# Swapping side chains on an antibody against TorS

Our target is the sensor protein TorS from Oceanospirillales: MEPVDFSVLDEFKELMGDEGEDEVRDLVALYLEDGPVQLEAMRSSLSSGDVETLKRAAHSFKSSCGNIGAIRLQGTCSELEQKAASGELGADCQTLITQAESSFAEVKAALGSYLAS

We start from this antibody Fv, numbered sequentially along each chain: VH: DVQLQESGPSLVKPSQTLSLTCSVTGDDSDDIFWSWIRKFPGNRLEYMGFVVFLGKTHYNPSLKSRISITRDTSKNQYYLDLNSVTTEDTATYYCANGLPPYWGQGTLVTVSA VL: DIVLTQSPATLSVTPGNSVSLSCRASQSISNKLHWYQQKSHESPRLLIKYASELASGIPSRFSGSGSGTDFTLSINSVETEDFGMYFCQQFYTASLTFGGGTKLEIK

This is the structural model for those sequences.
């Protein structure tokens, strides 16, 4: 299964016409800058028991993943957001954050290949 | 399922800024485009513009000098500001998301002295 | 901008009869056209996407056809709930535009 559904970016590029290549590069750059920030916020907020920060970081990254087409990572963030919203900050949240970190690495590689083609 | 609700003033004086809010509920995770559309008296529709991820915007050229569309993901809201309004800006304003599955309910804004 | 010209401006029909509404684009837009219905005091509702694909929840009496510059919305056996405005909208470029609309009214 591909870590990114590129139909999302392809549709965006087509709509933007002549500017499509540059617009897609900008969108990917914003996503790749945001990902490490959100993942670190998740990790530190789980460690400190900060439910609101964990929920907010998971929600924000879920939205960014949807915008870029990273559906599997989006699902991981959604599950993490739900656990944070219910106050369930146990070992399951640590597992989800680890999965998100791994999935983001795969997404980053796939986006790099997409932009090179 | 996404639900959109416009809010803001129903009456604005000429030369003021029209400011509207779109509140979003439901699953918005796949939505790239956050748009404002207006319907004038006489049933003419005008696409005003949209914002995508973190503030990249595309505006109707006829509105480019007066329009701002922004989004606050923490509040699950996005906004329209239209500067220097005249009576010709009287219209029903809709927020919409996606290409093009969901429209809000619409809010009538009258520009009058 | 891509101009969409809808005709006729007003179409009077007796319930049970069938109608066709025209939308013509000023340049080829492939199949990048949607059809909307708007009844009085309601939001627009998506009917047809990509010129011919019936949107979810829309009755099968609605259909769309065409490609390039000439597009048609057809309604077989018009029902009383179908009266209102119909708009076409192109999404071939980011400068999105609507047609002027066709009012479908009871004869």
């Amino acid at each position: 299964m591909e870590p990114v559904d590129f139909s999302v970016l392809d549709e965006f590029k087509e709509l933007m016409g002549d500017e499509g290549e540059d617009e897609v590069r900008d969108l990917v750059a914003l996503y790749l800058e945001d990902g490490p920030v959100q993942l670190e916020a998740m990790r530190s907020s789980l460690s400190s028991g900060d439910v609101e920060t964990l929920k907010r970081a998971a929600h924000s990254f879920k939205s960014s993943c949807g915008n870029i087409g990273a559906i599997r990572l989006q699902g991981t963030c959604s599950e993490l957001e739900q656990k944070a919203a219910s106050g369930e900050l146990g070992a399951d949240c640590q597992t989800l954050i680890t999965q998100a970190e791994s999935s983001f690495a795969e997404v980053k590689a796939a986006l790099g290949s997409y932009l090179a083609s | 399922d996404v639900q959109l609700q416009e809010s803001g003033p129903s009456l604005v004086k000429p030369s003021q800024t029209l400011s509207l809010t779109c509140s979003v509920t439901g699953d918005d995770s796949d939505d790239i485009f956050w748009s404002w559309i207006r319907k004038f008296p006489g049933n003419r529709l005008e696409y005003m513009g949209f914002v995508v991820f973190l503030g990249k915007t595309h505006y109707n050229p006829s509105l480019k000098s007066r329009i701002s569309i922004t989004r606050d993901t923490s509040k699950n809201q996005y906004y329209l500001d239209l500067n220097s309004v005249t009576t010709e800006d009287t219209a029903t304003y809709y927020c919409a998301n996606g290409l093009p599955p969901y429209w809000g309910q619409g809010t009538l804004v009258t520009v009058s002295a | 901008d891509i101009v969409l010209t809808q005709s006729p401006a007003t179409l009077s029909v007796t319930p049970g009869n069938s109608v066709s509404l025209s939308c013509r684009a000023s340049q080829s837009i492939s199949n990048k056209l949607h059809w909307y219905q708007q009844k009085s005091h309601e939001s627009p509702r998506l009917l047809i996407k990509y010129a011919s694909e019936l949107a979810s929840g829309i009755p099968s009496r609605f259909s769309g056809s065409g490609s390039g510059t000439d597009f048609t919305l057809s309604i077989n056996s018009v029902e009383t709930e179908d009266f209102g405005m119909y708009f076409c909208q192109q999404f071939y470029t980011a400068s999105l535009t609507f047609g002027g609309g066709t009012k479908l009214e009871i004869k």

Every structure here is computed, and every effect on binding is a prediction that no experiment has checked.

## Round 1: VH D31N

We begin with VH D31N in CDR-H1, and predicted affinity is essentially unchanged. The aspartate only grazes TorS N67, and so does the asparagine, which suggests the charge does little here. We keep the starting design.

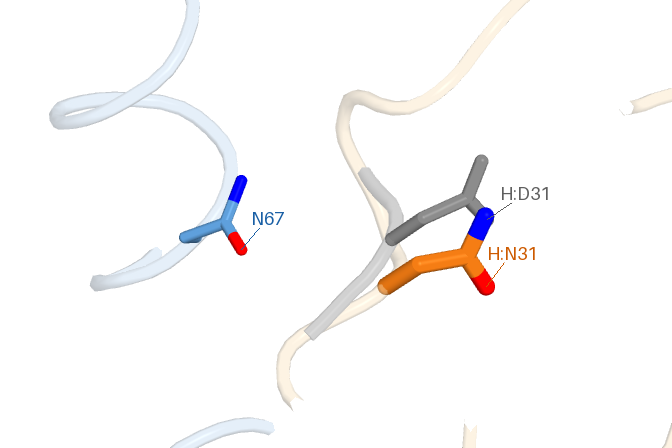
VH D31N beside TorS N67, with the old side chain in gray, the new one in orange and the target in blue. The close-ups each come from a single predicted structure, whose polar contacts are dashed; the text goes by what most predictions agree on, which may be fewer bonds.

## Round 2: VH S29D, F33L and F50P

Now we combine VH S29D, F33L and F50P, and predicted affinity is lower. Beforehand, VH S29 hydrogen-bonds to TorS Q74, VH F33 rests against TorS F12 and L15, and VH F50 meets TorS M16. The variant cannot be placed reliably, so its contacts are unknown. Taking aromatic rings off a hydrophobic patch is a plausible cost.

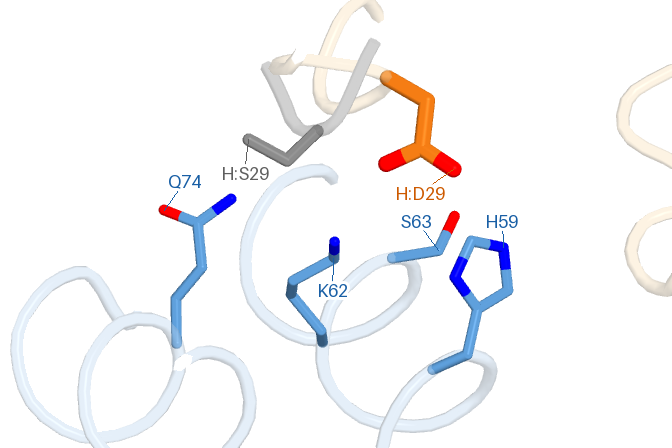
VH S29D, laid onto the earlier design's pose, with TorS H59, K62, S63 and Q74.

## Round 3: VH I32M and VL S95N

With VH I32M and VL S95N, predicted affinity is higher. In CDR-H1, the isoleucine lies against TorS V8 and N67, and the longer, flexible methionine also reaches TorS F12. VL 95, in CDR-L3, has no stable contact either way. The methionine's fit may be what helps, though we haven't isolated it. Both swaps go forward in the best design so far.

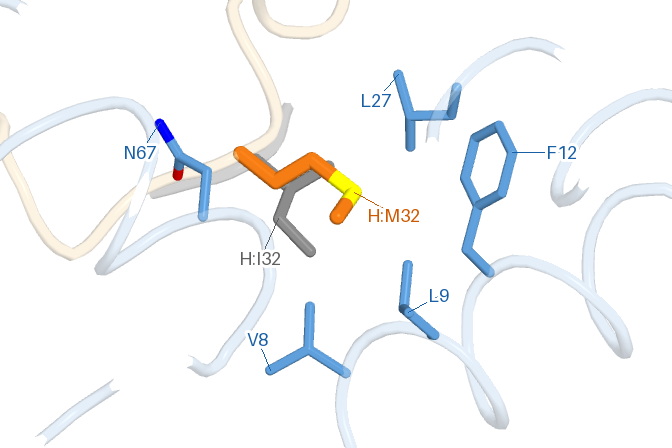
VH I32M among TorS V8, L9, F12, L27 and N67.

## Round 4: VH V52G, L54I and L99G

VH V52G, L54I and L99G together give much lower predicted affinity. In CDR-H2, VH V52 brushes TorS F12 and L27, while VH L54 leans on TorS L30 and Y31. In CDR-H3, VH L99 covers TorS L15. We have no trustworthy pose afterward, but the glycines probably strip away hydrophobic surface and loosen the loops.

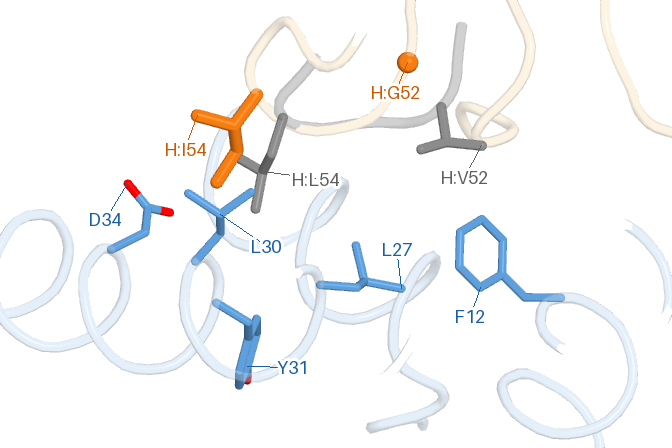
VH L54I and V52G with TorS F12, L27, L30, Y31 and D34.

## Round 5: VH D28E, VH L54H and VL F91L

Next come VH D28E, VH L54H and VL F91L, and predicted affinity falls. The histidine keeps TorS L30 and gains a hydrogen bond to TorS E23, but loses TorS Y31, and the binder shifts. The other swapped residues touch the target lightly at most. A polar ring may suit this greasy spot less well than leucine.

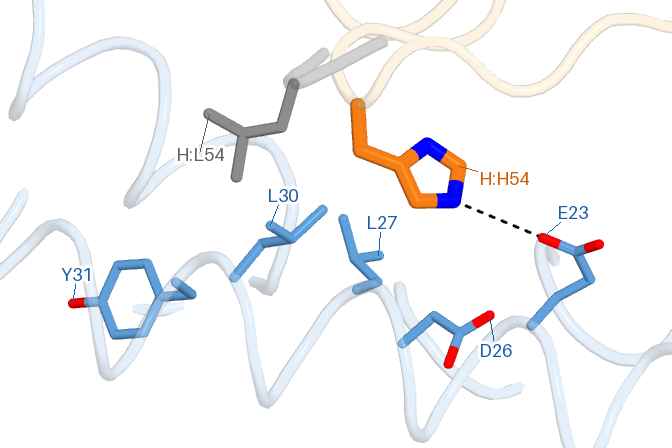
VH L54H with TorS E23, D26, L27, L30 and Y31.

## Round 6: VH D30G, D31T and F50Y

When we make VH D30G, D31T and F50Y, predicted affinity comes out lower. Before and after, VH 30 and 31 skim the surface around TorS N67, and VH 50 skims TorS M16. A faint touch on TorS Q74 disappears, while the VH framework gains hydrogen bonds. These contacts don't explain the drop.

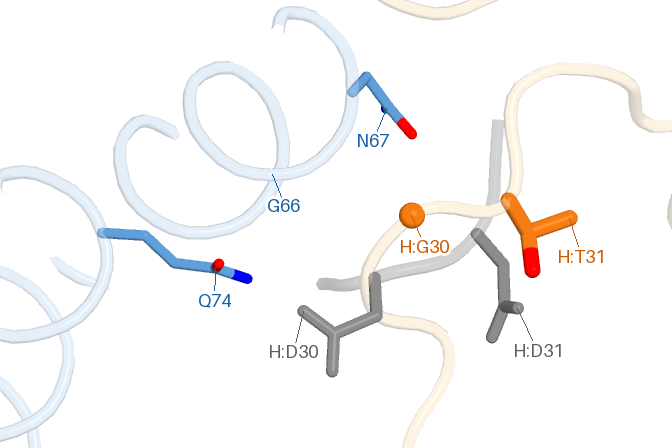
VH D30G and D31T near TorS G66, N67 and Q74.

## Round 7: VH F53L and VL A94V

Pairing VH F53L with VL A94V lowers predicted affinity. The CDR-H2 phenylalanine spans TorS L27, S64, N67 and I68, of which leucine retains only L27 and S64. In CDR-L3, the valine meets TorS M16, but the alanine's backbone hydrogen bond to TorS L15 is gone. Either loss could be responsible.

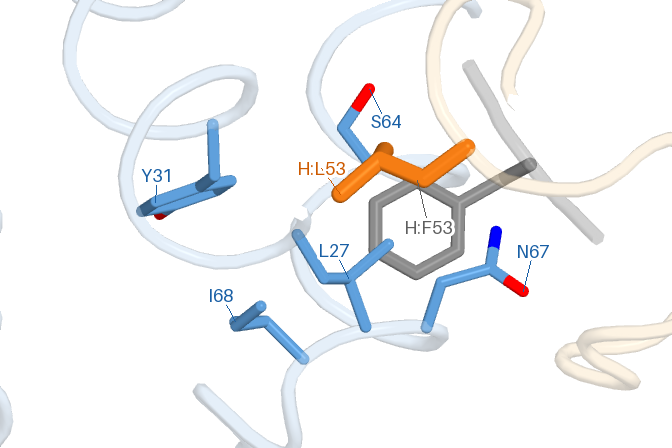
VH F53L with TorS L27, Y31, S64, N67 and I68.

## Round 8: VH S29N and D31S

Back in CDR-H1, VH S29N and D31S leave predicted affinity about where it was. VH 29 lets go of TorS K62 and S63, and VH 31 drifts off TorS N67. Meanwhile VH D28 gains a salt bridge to TorS K62, and VH N76 a hydrogen bond to TorS H59, perhaps compensating. We stay with the round 3 design.

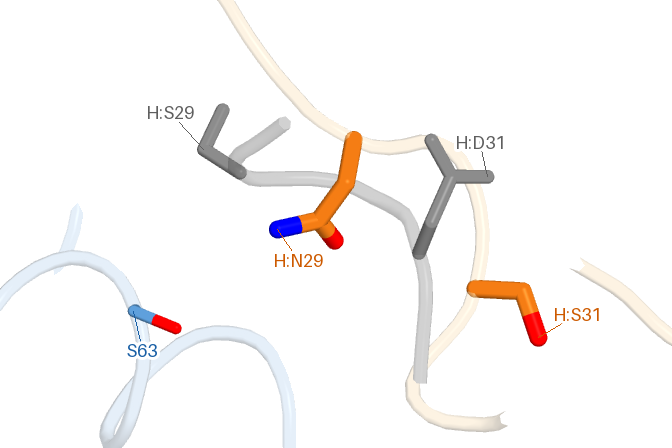
VH S29N and D31S near TorS S63, with the old binder laid onto the new pose.

## Round 9: VH K56L, VH H58F and VL E53T

Now take VH K56L, VH H58F and VL E53T: predicted affinity is much higher. The lysine in CDR-H2 forms salt bridges with TorS E23 and D26. Leucine gives those up, yet lies against both acids and also reaches TorS F12 and L27. VH 58 contacts TorS M16 with either ring, and VL 53, in CDR-L2, has no lasting contact.

Why might that trade pay? Exposed salt bridges compete with water and often yield little, whereas burying nonpolar surface is usually favorable. That is an inference, since the swaps arrive together. We carry all three forward.

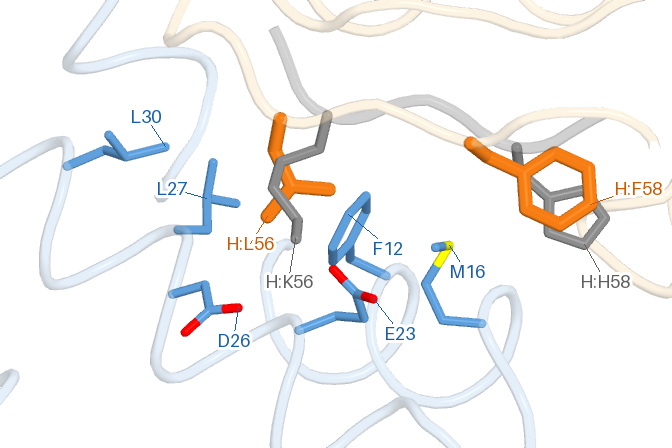
VH K56L and H58F with TorS F12, M16, E23, D26, L27 and L30.

## Round 10: VH L56R

The single swap VH L56R makes predicted affinity much lower. Arginine forms a salt bridge with TorS E23, but forfeits the leucine's fit against TorS F12, E23, D26 and L27. VH F50 also comes away from TorS F12. Here we can pin the result on one position, which apparently prefers a hydrophobic side chain despite the nearby acids.

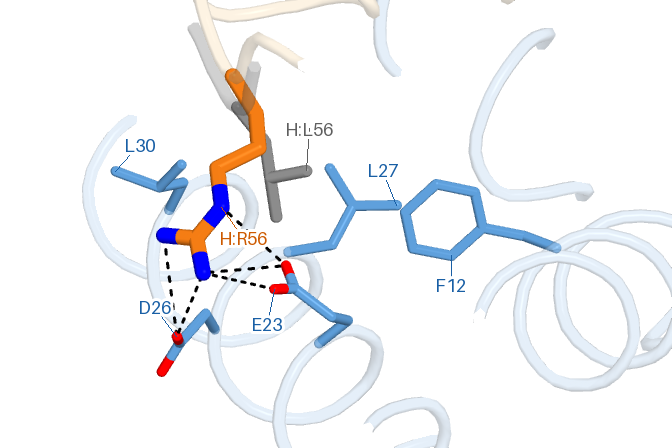
VH L56R with TorS F12, E23, D26, L27 and L30.

## Round 11: VH M32I, VH L56K and VL N95S

VH M32I, VH L56K and VL N95S restore starting residues, and predicted affinity is lower than for the best design so far. Lysine regains its salt bridges to TorS E23 and D26 and stretches along TorS L27 and L30. However, both VH 56 and VH 32 lose TorS F12, and VL 95 still has no stable partner. Charge pairing again seems a poor substitute for nonpolar contact.

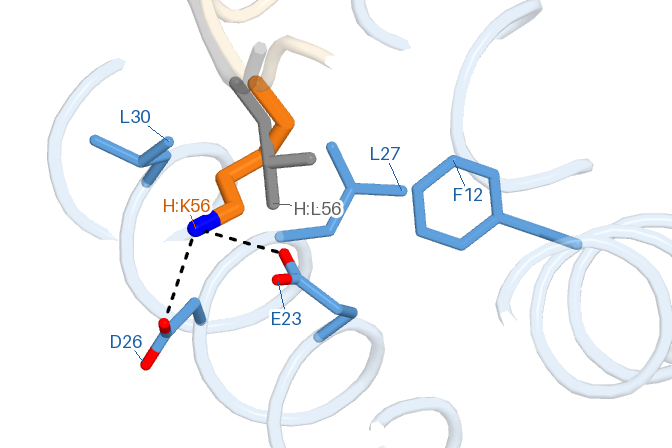
VH L56K with TorS F12, E23, D26, L27 and L30.

## Round 12: VH P100T

In CDR-H3 we try VH P100T alone, and predicted affinity rises. Neither proline nor threonine holds a contact with the target, so direct contacts can't account for it. Elsewhere, VH F50 moves from TorS F12 to L15 and M16, and VH V52 eases off TorS N67. Releasing proline's backbone constraint may let neighboring loops settle differently. This becomes the best design so far.

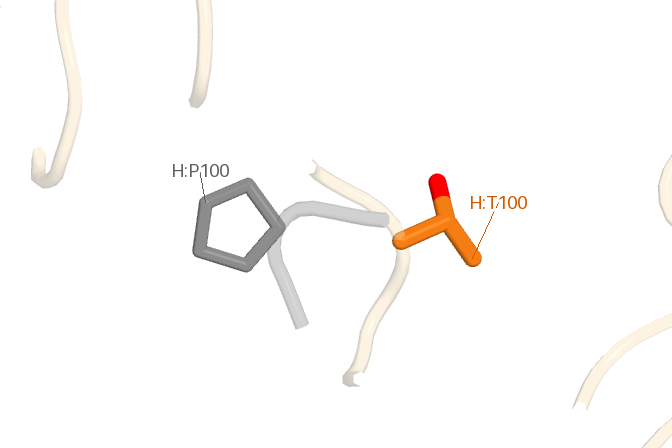
VH P100T, with no TorS residue close enough to be drawn.

## Round 13: VH M32Q, V52H and F58L

With VH M32Q, V52H and F58L, we get much lower predicted affinity. Glutamine makes a backbone hydrogen bond with TorS N67 but loses the methionine's contact with TorS F12. Histidine presses against TorS F12, L27 and N67, which valine only brushed, and leucine hardly reaches the phenylalanine's partner, TorS M16. The likely costs are polar groups in a largely nonpolar site and thinner coverage of that target methionine.

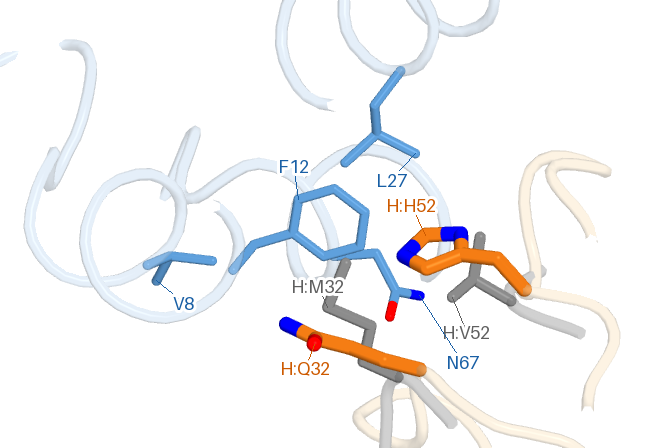
VH M32Q and V52H with TorS V8, F12, L27 and N67.

## Round 14: VH D28E and F50L

For VH D28E with F50L, predicted affinity is lower. Glutamate preserves the aspartate's hydrogen bond to TorS H59 and adds some packing there. Leucine loses the ring's hold on TorS L15 and M16, and VH F58 slips off TorS M16 too. The missing ring looks the likelier cause.

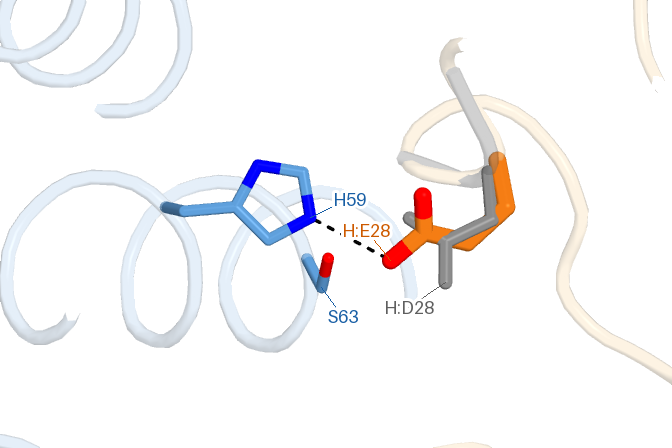
VH D28E beside TorS H59 and S63.

## Round 15: VL F91D and Y92K

Over in CDR-L3, VL F91D and Y92K make no clear difference to predicted affinity. VL 91 grazes TorS L15 with either side chain. At VL 92, lysine replaces the tyrosine's light contacts with a salt bridge to TorS E14, while VH F50 loses TorS L15. These effects may cancel or simply be small, and we keep neither swap.

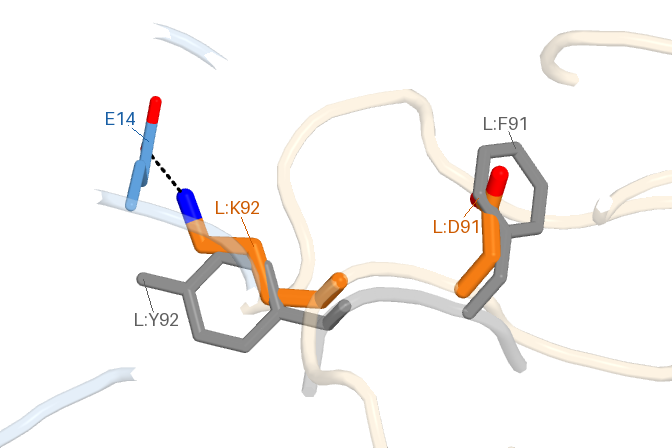
VL Y92K and F91D near TorS E14.

## Round 16: VH S29D and M32Y

After VH S29D and M32Y, predicted affinity holds roughly level. Aspartate touches TorS K62 more lightly than serine does. Tyrosine keeps TorS N67 and exchanges TorS F12 for G66, so reaching that target phenylalanine from VH 32 appears dispensable, at least with a large ring here. The best design so far stands.

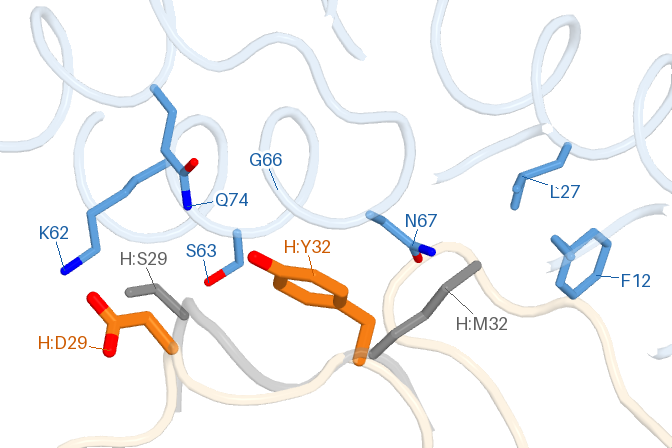
VH M32Y and S29D with TorS F12, L27, K62, S63, G66, N67 and Q74.

## Round 17: VH F53A and VL Y92L

We turn to VH F53A and VL Y92L, and predicted affinity is about the same. Alanine loses TorS S60 but keeps TorS S63 and the backbone hydrogen bond with TorS N67, which VH V52 now also leans against. VL 92 stays marginal, next to TorS L15. In this pose the VH 53 ring seems to add little. Neither swap is kept.

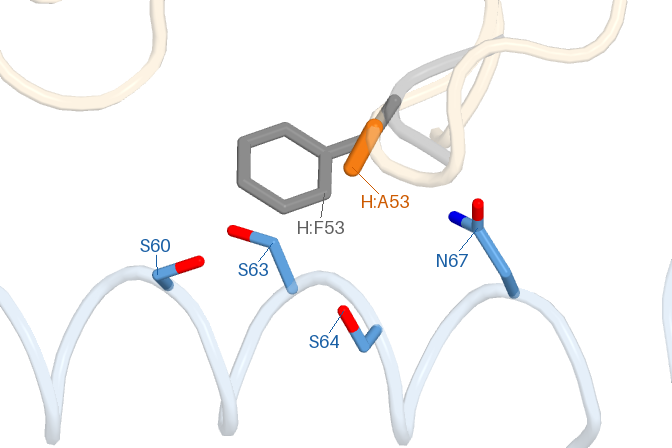
VH F53A with TorS S60, S63, S64 and N67.

## What TorS wants from a binder

Our best design overall comes from round 12: VH: DVQLQESGPSLVKPSQTLSLTCSVTGDDSDDMFWSWIRKFPGNRLEYMGFVVFLGLTFYNPSLKSRISITRDTSKNQYYLDLNSVTTEDTATYYCANGLTPYWGQGTLVTVSA VL: DIVLTQSPATLSVTPGNSVSLSCRASQSISNKLHWYQQKSHESPRLLIKYASTLASGIPSRFSGSGSGTDFTLSINSVETEDFGMYFCQQFYTANLTFGGGTKLEIK

It carries VH I32M, K56L, H58F and P100T, with VL E53T and S95N. Its predicted affinity is much higher than the starting design's, and its interface is modeled with confidence.

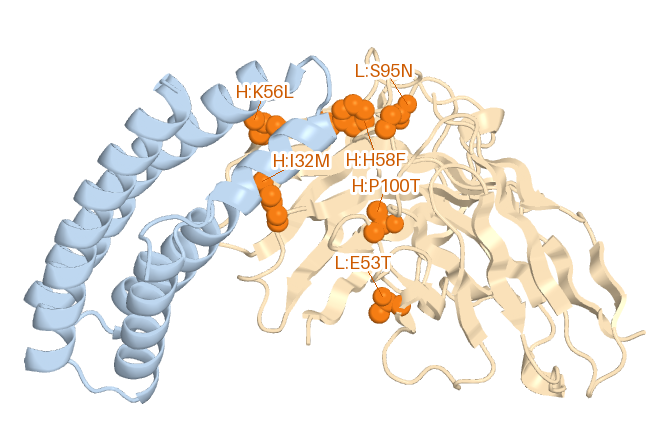
The whole final complex, with TorS in pale blue, the binder in pale orange and side chains that differ from the start as orange spheres.

So what should we take away? The predictions favor hydrophobic coverage of the TorS helices, around F12, L15 and M16 and around L27, L30 and Y31. Most of that comes from VH. Phenylalanines at VH 33, 50 and 58, with VH M32 and L99, cover the first patch. VH L54 covers the second, and VH L56 links them. The clearest evidence is for leucine over arginine at VH 56, while the other preferences rest on combined swaps.

Backbone hydrogen bonds complete the modeled fit, from VH 53 and 54 to TorS N67 and from VL A94 to TorS L15. Threonine is favored over proline at VH 100, apparently indirectly. There seems to be more freedom at VH 29 and 31 and at VL 91 and 92, and room for tyrosine at VH 32 or alanine at VH 53.

The predictions argue against shrinking the rings at VH 33, 50 and 58, against glycine at VH 52 and 99, and against histidine at VH 52 and 54, though each was tried alongside other swaps. Above all, they favor keeping a well-fitted hydrophobic side chain at VH 56, even with a salt bridge on offer.